# Mutating a minibinder against a DUF465 domain-containing protein

The target was a DUF465 domain-containing protein from Flavobacteriaceae.

Target sequence: MIYGVDERQQLERLHDRHKRLSLDVFDSVSTNLEKELIAEKKKELRETSLELESLMSKLHRVNS

Starting binder sequence: HNKLLMEIIKPFIKTIIKLLKIMFKEESPKIKKEISKVISILKKAIKQKSEKSMKKTLKKARKELKKLIKKVPKKHKAYFEAQLELLEILIKQL

In silico complex, binder last:
């Protein structure tokens, strides 16, 4: 494995978190939850996406 | 380029497909058709044998997903935009 075990595990955790948050945002909108709660979930989703981008960019740079 | 990168990216593509399929049952027939188009292109991307061809195919999926997002109900746009954001990240890495 070119990447360490810890990096692979972190990538999987972030990937799972992104999936869970995506479904949570959908459920929250579908059940008509408060706008502030939905915004909070969207913020968490955006933060997760940024962490994924950062980790993927780091792994790509190391292996290029 | 590093072919390991394609193996890292494929699970993310599969996840986008799964999440789009979940919305399939919640949308009108018109929207279902557009979702199917995006899914078809993403499945094709998984089958590509080079990073270059995978990137090209993912860019086609991005174009169709952007069109889909314009058509979906306002309350559903955030869900599809999250998938577009992930897709953009994948394209950027290739």
């Amino acid at each position: 494995m070119i990447y360490g075990v810890d990096e692979r595990q972190q990538l999987e955790r972030l990937h799972d978190r992104h999936k869970r948050l995506s479904l949570d945002v959908f459920d929250s909108v579908s059940t008509n939850l408060e706008k502030e709660l939905i915004a909070e979930k969207k913020k968490e989703l955006r933060e997760t996406s940024l962490e994924l981008e950062s980790l993927m960019s780091k792994l790509h740079r190391v292996n290029s | 380029h590093n072919k390991l990168l394609m193996e890292i990216i494929k699970p993310f593509i599969k996840t986008i497909i799964k999440l789009l399929k979940i919305m399939f049952k919640e949308e009108s027939p018109k929207i279902k058709k557009e979702i199917s188009k995006v899914i078809s292109i993403l499945k094709k991307a998984i089958k590509q044998k080079s990073e270059k061809s995978m990137k090209k195919t993912l860019k086609k999926a991005r174009k169709e997903l952007k069109k889909l997002i314009k058509k979906v109900p306002k309350k559903h746009k955030a869900y599809f935009e999250a998938q577009l954001e992930l897709l953009e990240i994948l394209i950027k890495q290739l």

All structures and changes in binding described here were computed, not measured.

## Leucine 86 to proline

Mutating leucine 86 to proline, in the binder's fourth helix, sent computed binding down. Neither the starting sequence nor the mutant had a reliable placement on the target, so contacts could not explain the drop. Proline lacks a backbone amide hydrogen and may have disrupted the helix. The starting sequence remained the parent.

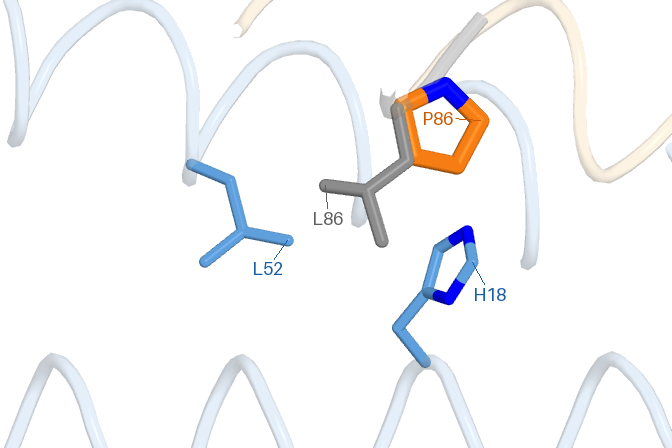
Leucine 86 to proline near target His18 and Leu52, with the old side chain in gray, the new one in orange and target residues in blue. Only one of the repeated predictions is pictured each time, with dashes for its possible hydrogen bonds; the text goes by what most predictions agree on, which may be fewer bonds.

## Proline 11 to glutamine

Changing proline 11 to glutamine in the first helix was predicted to be neutral. Glutamine generally suits a helix better than proline, but the binder's position on the target stayed uncertain, and the mutation was not kept.

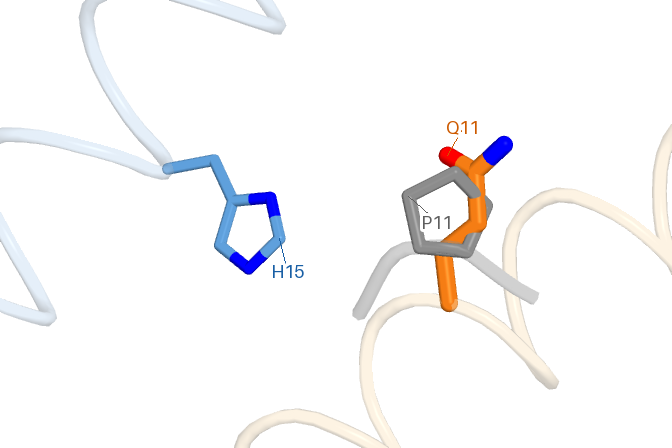
Proline 11 to glutamine, shown with target His15.

## Proline 11 to threonine and isoleucine 89 to arginine

The mutant combining proline 11 to threonine with isoleucine 89 to arginine ranked lower and was dropped. It put a polar residue in the first helix and a positive charge in the fourth. With no dependable model of the complex, neither mutation could be singled out.

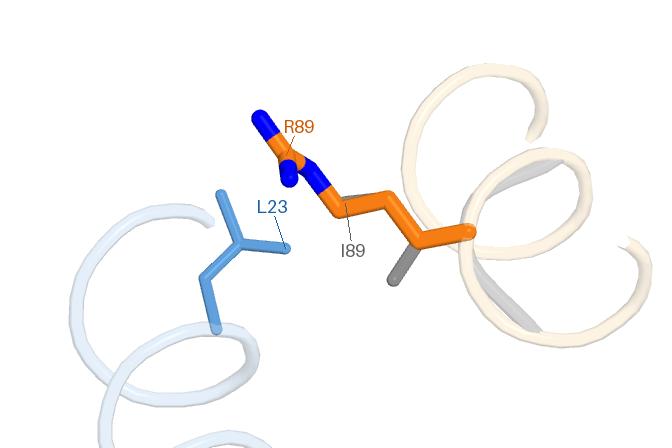
Isoleucine 89 to arginine near target Leu23, with the old binder superimposed on the new pose.

## Isoleucine 8 to phenylalanine and glutamine 83 to threonine

Together, isoleucine 8 to phenylalanine and glutamine 83 to threonine weakened the modelled interaction. The first helix gained an aromatic ring and the fourth a shorter, branched side chain, but the docking remained too uncertain to interpret. Both mutations were discarded.

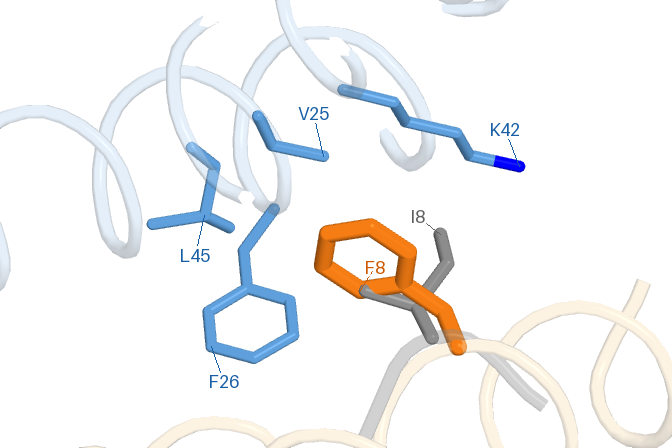
Isoleucine 8 to phenylalanine with target Val25, Phe26, Lys42 and Leu45, the old binder overlaid on the new pose.

## Alanine 82 to histidine

Alanine 82 to histidine was predicted to be deleterious. It replaced a small, helix-favoring residue in the fourth helix with a bulkier polar ring. Again there were no trustworthy contacts to compare, and the parent sequence was unchanged.

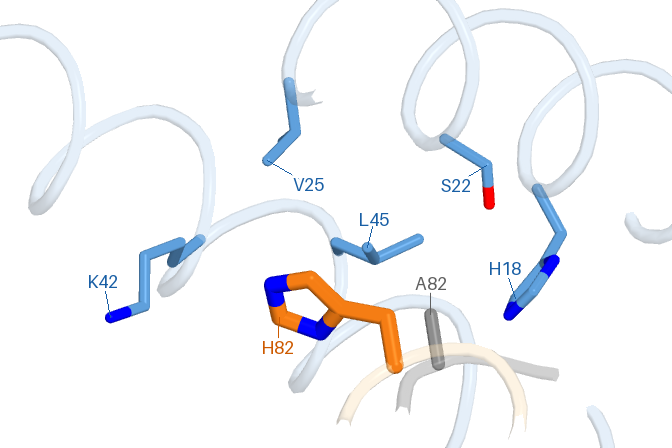
Alanine 82 to histidine among target His18, Ser22, Val25, Lys42 and Leu45.

## Leucine 4 to phenylalanine and methionine 23 to alanine

With leucine 4 changed to phenylalanine and methionine 23 to alanine, computed binding went up sharply. The binder now took a well-defined position, with Phe4 against target Asn63 and Ala23 against target Phe26, at opposite ends of its first helix. The larger ring may have added useful surface, or the smaller alanine may have let the helix settle closer, but their contributions were not separated. This mutant became the parent sequence.

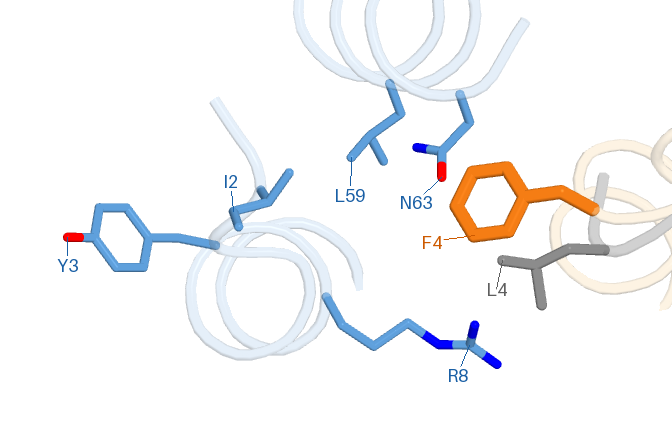
Leucine 4 to phenylalanine, shown with target Ile2, Tyr3, Arg8, Leu59 and Asn63.

## Leucine 19 to phenylalanine

The modelled interaction became much weaker when leucine 19 was mutated to phenylalanine. In the parent sequence, this first-helix leucine lay against target Leu23, whereas the mutant could no longer be placed reliably. The rigid ring probably did not fit a space suited to an aliphatic side chain. Leu19 was retained.

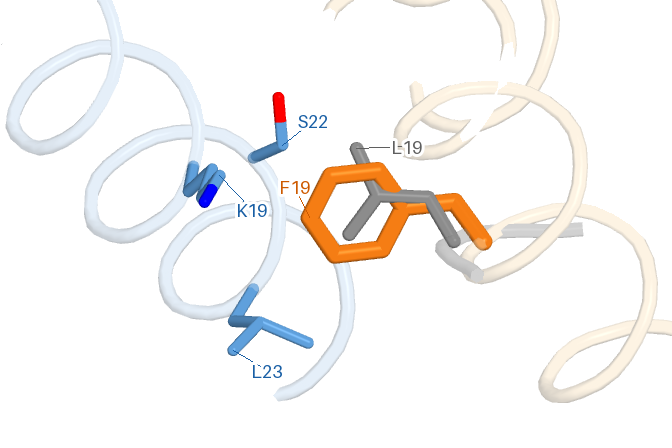
Leucine 19 to phenylalanine beside target Lys19, Ser22 and Leu23.

## Isoleucine 22 to tyrosine

Isoleucine 22 to tyrosine ranked far higher than the parent sequence. From the first helix, isoleucine had touched only target Leu23. Tyrosine kept that contact, reached target Phe26 and Asp27, and hydrogen-bonded to Asp27. Its ring and hydroxyl appeared well matched to a hydrophobic patch bordered by a carboxylate.

Elsewhere, binder Leu5 lost contact with target His60, and binder Lys18 moved away from the like charge of target Lys19, which may have eased repulsion. The mutant became the new parent sequence.

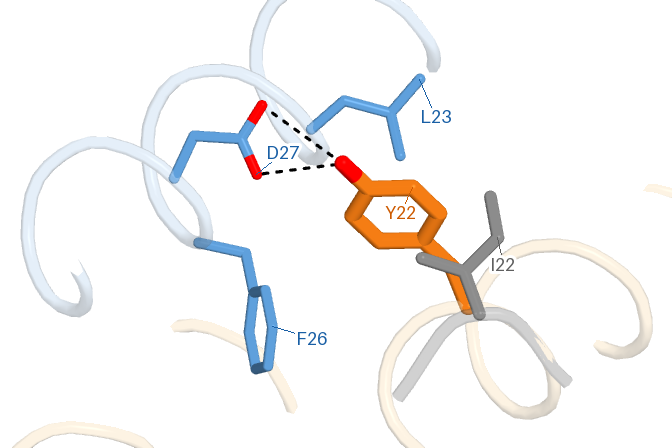
Isoleucine 22 to tyrosine, shown with target Leu23, Phe26 and Asp27.

## Isoleucine 89 to methionine

Computed binding fell steeply with isoleucine 89 to methionine. The isoleucine, in the fourth helix, had rested on target Ser49 and Glu53. Methionine kept Glu53 but exchanged Ser49 for Leu52 and Met56, while binder Gln93 gained a hydrogen bond to target Ser57. Despite these additions, the longer, more flexible chain seemed a poorer fit than compact isoleucine, and it was not adopted.

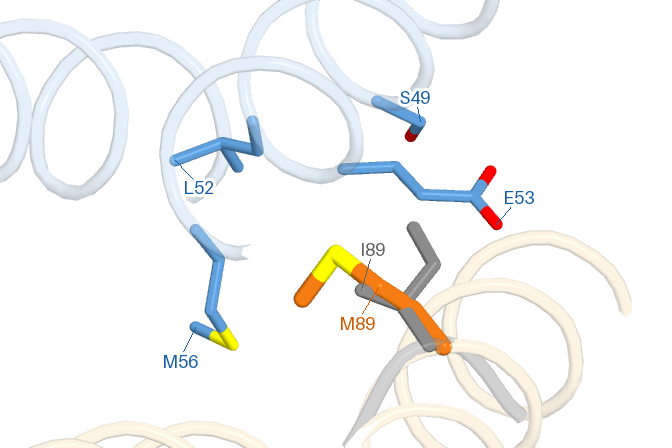
Isoleucine 89 to methionine with target Ser49, Leu52, Glu53 and Met56.

## Glutamate 85 to phenylalanine

Glutamate 85 to phenylalanine left computed binding essentially unchanged. The fourth-helix salt bridge to target Arg46 disappeared, contact with target Ser49 persisted, and binder Ile89 picked up target Met56. Either the salt bridge contributed little or the altered packing made up for it. The parent sequence kept Glu85.

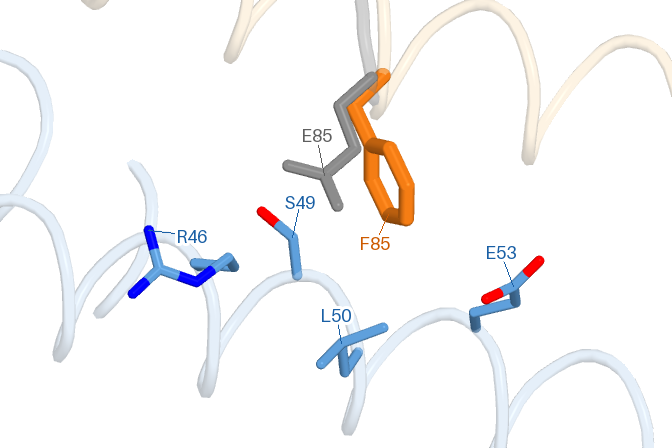
Glutamate 85 to phenylalanine near target Arg46, Ser49, Leu50 and Glu53.

## Phenylalanine 4 to isoleucine

Replacing phenylalanine 4 with isoleucine was predicted to be neutral. In the current parent sequence the ring lay against Tyr3, in a loop at the target's amino terminus, whereas isoleucine only grazed target Ile2. The aromatic contact therefore looked dispensable, although Phe4 stayed.

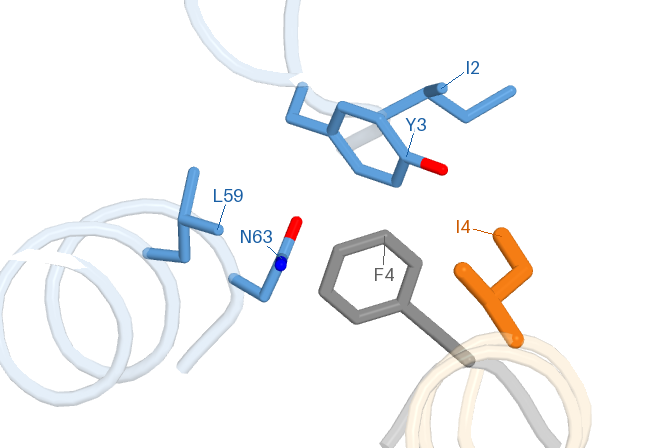
Phenylalanine 4 to isoleucine, shown with target Ile2, Tyr3, Leu59 and Asn63.

## Phenylalanine 4 to methionine

The phenylalanine 4 to methionine mutant ranked level with the parent sequence and was not kept. Methionine gave up target Tyr3 and just brushed target Met1 and Ile2. Farther along, binder Lys25 gained contact with target Phe26 and a salt bridge to Asp27, and binder Glu26 met target Ser30, without net benefit. Position 4 seemed to tolerate varied hydrophobic shapes.

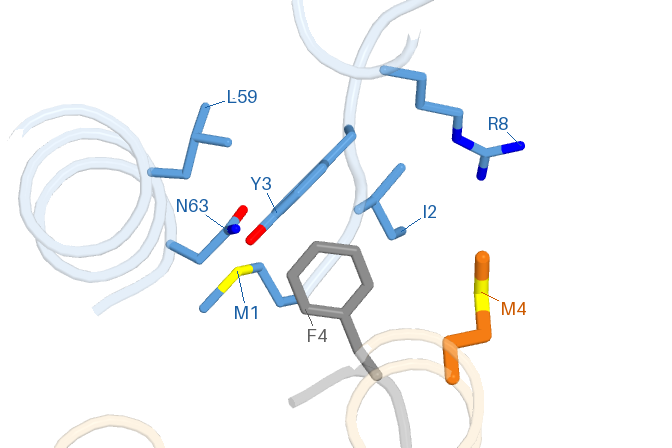
Phenylalanine 4 to methionine with target Met1, Ile2, Tyr3, Arg8, Leu59 and Asn63.

## Tyrosine 79 to phenylalanine

Mutating tyrosine 79 to phenylalanine made no appreciable difference to the modelled interaction. Both rings reached from the fourth helix to target Ser22 and Phe26, suggesting that the ring provided the contact and the hydroxyl added little. Tyr79 was left in place.

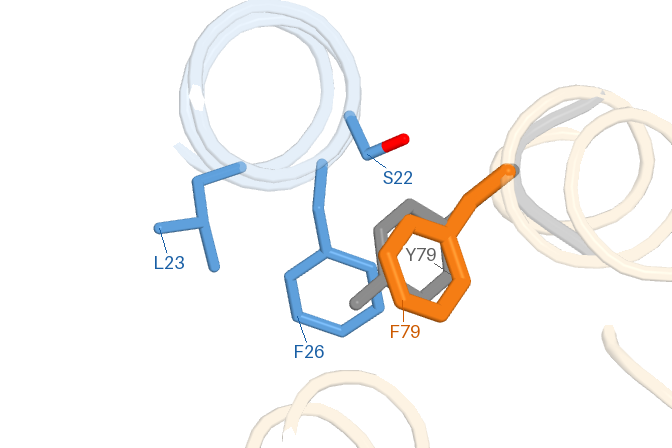
Tyrosine 79 to phenylalanine beside target Ser22, Leu23 and Phe26.

## Isoleucine 89 to leucine

Isoleucine 89 to leucine lowered computed binding, though less than methionine had. Like methionine, leucine left target Ser49, kept Glu53 and reached Leu52 and Met56. Since leucine and isoleucine are isomers, shape probably mattered more than size, with branching near the backbone suiting the surface at Ser49. The parent sequence retained Ile89.

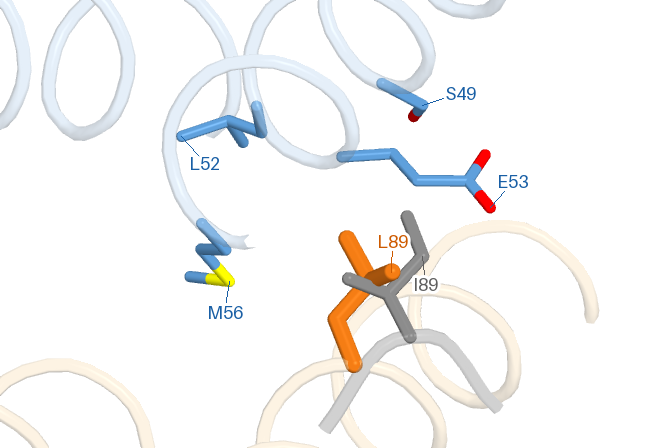
Isoleucine 89 to leucine with target Ser49, Leu52, Glu53 and Met56.

## Alanine 23 to tyrosine

For alanine 23 to tyrosine, the predicted effect was neutral. Both side chains touched target Phe26, but the surroundings shifted. Binder Tyr22 lost its packing and hydrogen bond with target Asp27, and binder His76 left Phe26. Meanwhile, binder Phe4 and Leu5 met target Leu59 and His60, respectively, and binder Lys75 hydrogen-bonded to target Asn32. Gains and losses apparently balanced, and Ala23 stayed.

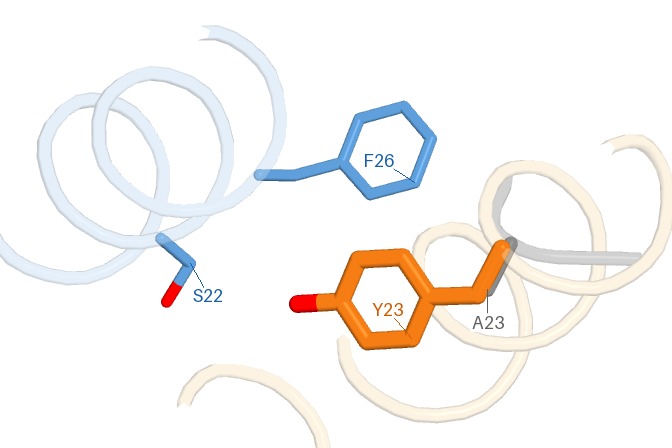
Alanine 23 to tyrosine near target Ser22 and Phe26.

## Glutamine 83 to asparagine

Computed binding held steady when glutamine 83 was shortened to asparagine. This fourth-helix position lost its hydrogen bond to target Ser22 and had no lasting contact left, while binder His76 gained a hydrogen bond to target Ser30. The bond to Ser22 thus seemed replaceable. The mutation was not carried forward.

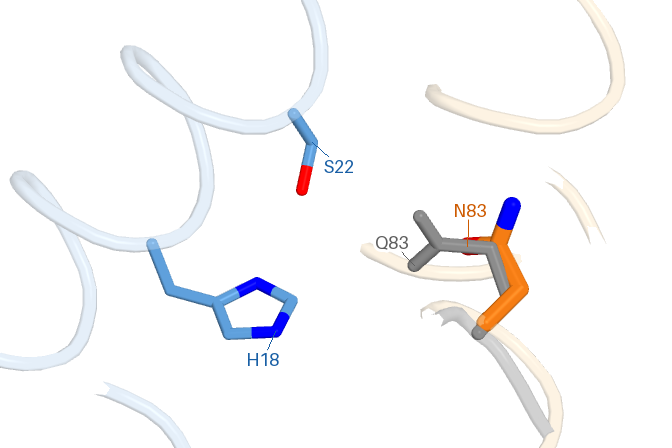
Glutamine 83 to asparagine, shown with target His18 and Ser22.

## Threonine 15 to tryptophan and glutamate 85 to glutamine

Pairing threonine 15 to tryptophan with glutamate 85 to glutamine was predicted to be strongly deleterious. In the first helix, tryptophan still touched target His15 and Lys19 but lacked threonine's hydrogen bond to His15. Glutamine stayed against target Ser49 without the salt bridge to Arg46. Because phenylalanine 85 had lost that bridge at no apparent cost, the bulky tryptophan was the likelier cause, though it was never tested alone. Neither mutation was kept.

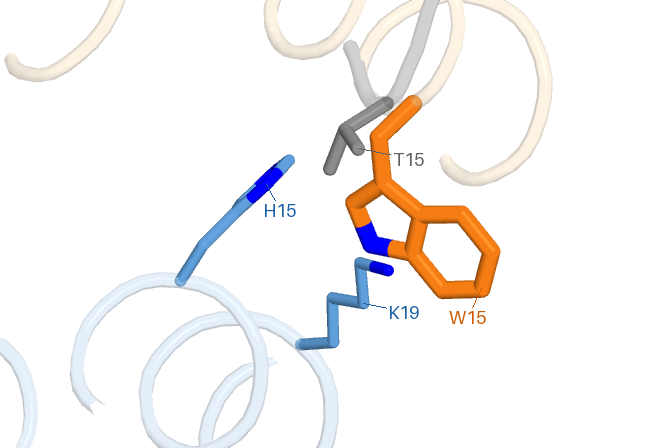
Threonine 15 to tryptophan beside target His15 and Lys19.

## Glutamine 93 to asparagine

Glutamine 93 to asparagine strengthened the modelled interaction. Near the end of the fourth helix, glutamine had touched only target Met56. Asparagine kept that contact, added target His60 and hydrogen-bonded to the backbone of target Ser57. Binder Leu5 also regained His60, and binder Ile89 reached Met56. The shorter amide may have let this end of the binder sit more snugly. The mutant became the parent sequence.

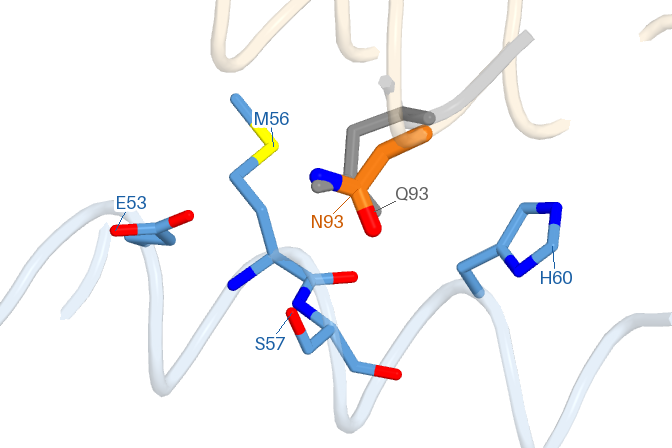
Glutamine 93 to asparagine with target Glu53, Met56, Ser57 and His60.

## Alanine 23 to isoleucine

The alanine 23 to isoleucine mutant ranked lower and was set aside. Contact with target Phe26 persisted and binder Glu85 gained a hydrogen bond to target Ser49, but binder Leu19 lost target Ser22 and binder Tyr22 no longer lay against Asp27. As the larger tyrosine had been tolerated, size alone was an unlikely explanation. Isoleucine's branching near the backbone may have disturbed the neighboring residues.

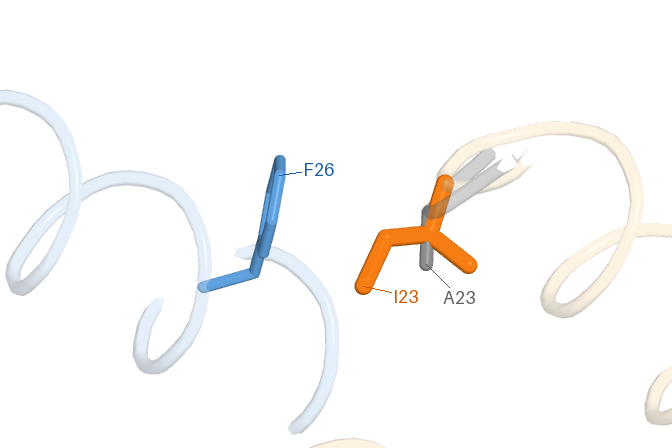
Alanine 23 to isoleucine next to target Phe26.

## The final design and what the target favored

The best design carried leucine 4 to phenylalanine, isoleucine 22 to tyrosine, methionine 23 to alanine and glutamine 93 to asparagine. It ranked far above the starting sequence, with a confidently predicted interface formed by its first and fourth helices.

Final binder sequence: HNKFLMEIIKPFIKTIIKLLKYAFKEESPKIKKEISKVISILKKAIKQKSEKSMKKTLKKARKELKKLIKKVPKKHKAYFEAQLELLEILIKNL

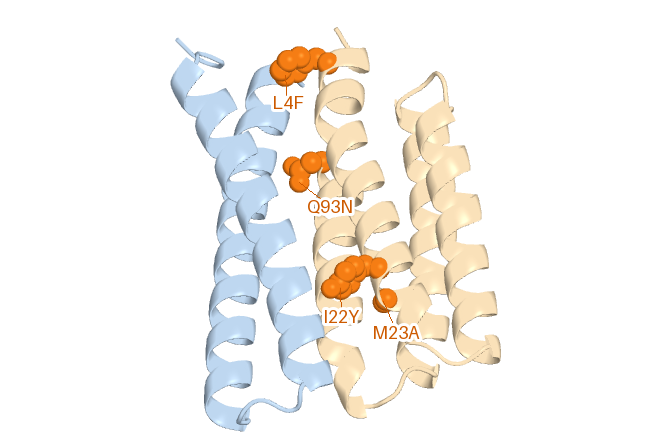
The final complex, with the target in pale blue, the binder in pale orange and side chains that differ from the start as orange spheres.

The predictions favored covering the target's Leu23, Phe26 and Asp27 patch with an aliphatic leucine at binder position 19, a tyrosine at 22 that could both pack and hydrogen-bond, and an aromatic ring at 79. Alanine was sufficient at 23. Along target Ser49 to His60, they favored compact isoleucine at 89 and a short amide at 93.

Binder Ile8 and Phe12 also contacted target Met56, with Phe12 extending to Leu11, His15 and Leu52. Binder Thr15 hydrogen-bonded to target His15, Ala82 and Leu86 met target Leu45 and His18, respectively, and Lys92 formed a salt bridge with target Glu53. These contacts were less directly tested. Position 4 accepted several hydrophobic residues, and the polar contacts of Gln83 and Glu85 appeared replaceable.

The models argued against phenylalanine at 19, isoleucine at 23, and methionine or leucine at 89, and more tentatively against tryptophan at 15, histidine at 82 and proline at 86. Overall, predicted binding seemed to depend more on side chains fitting the target's helical surface than on simply adding contacts.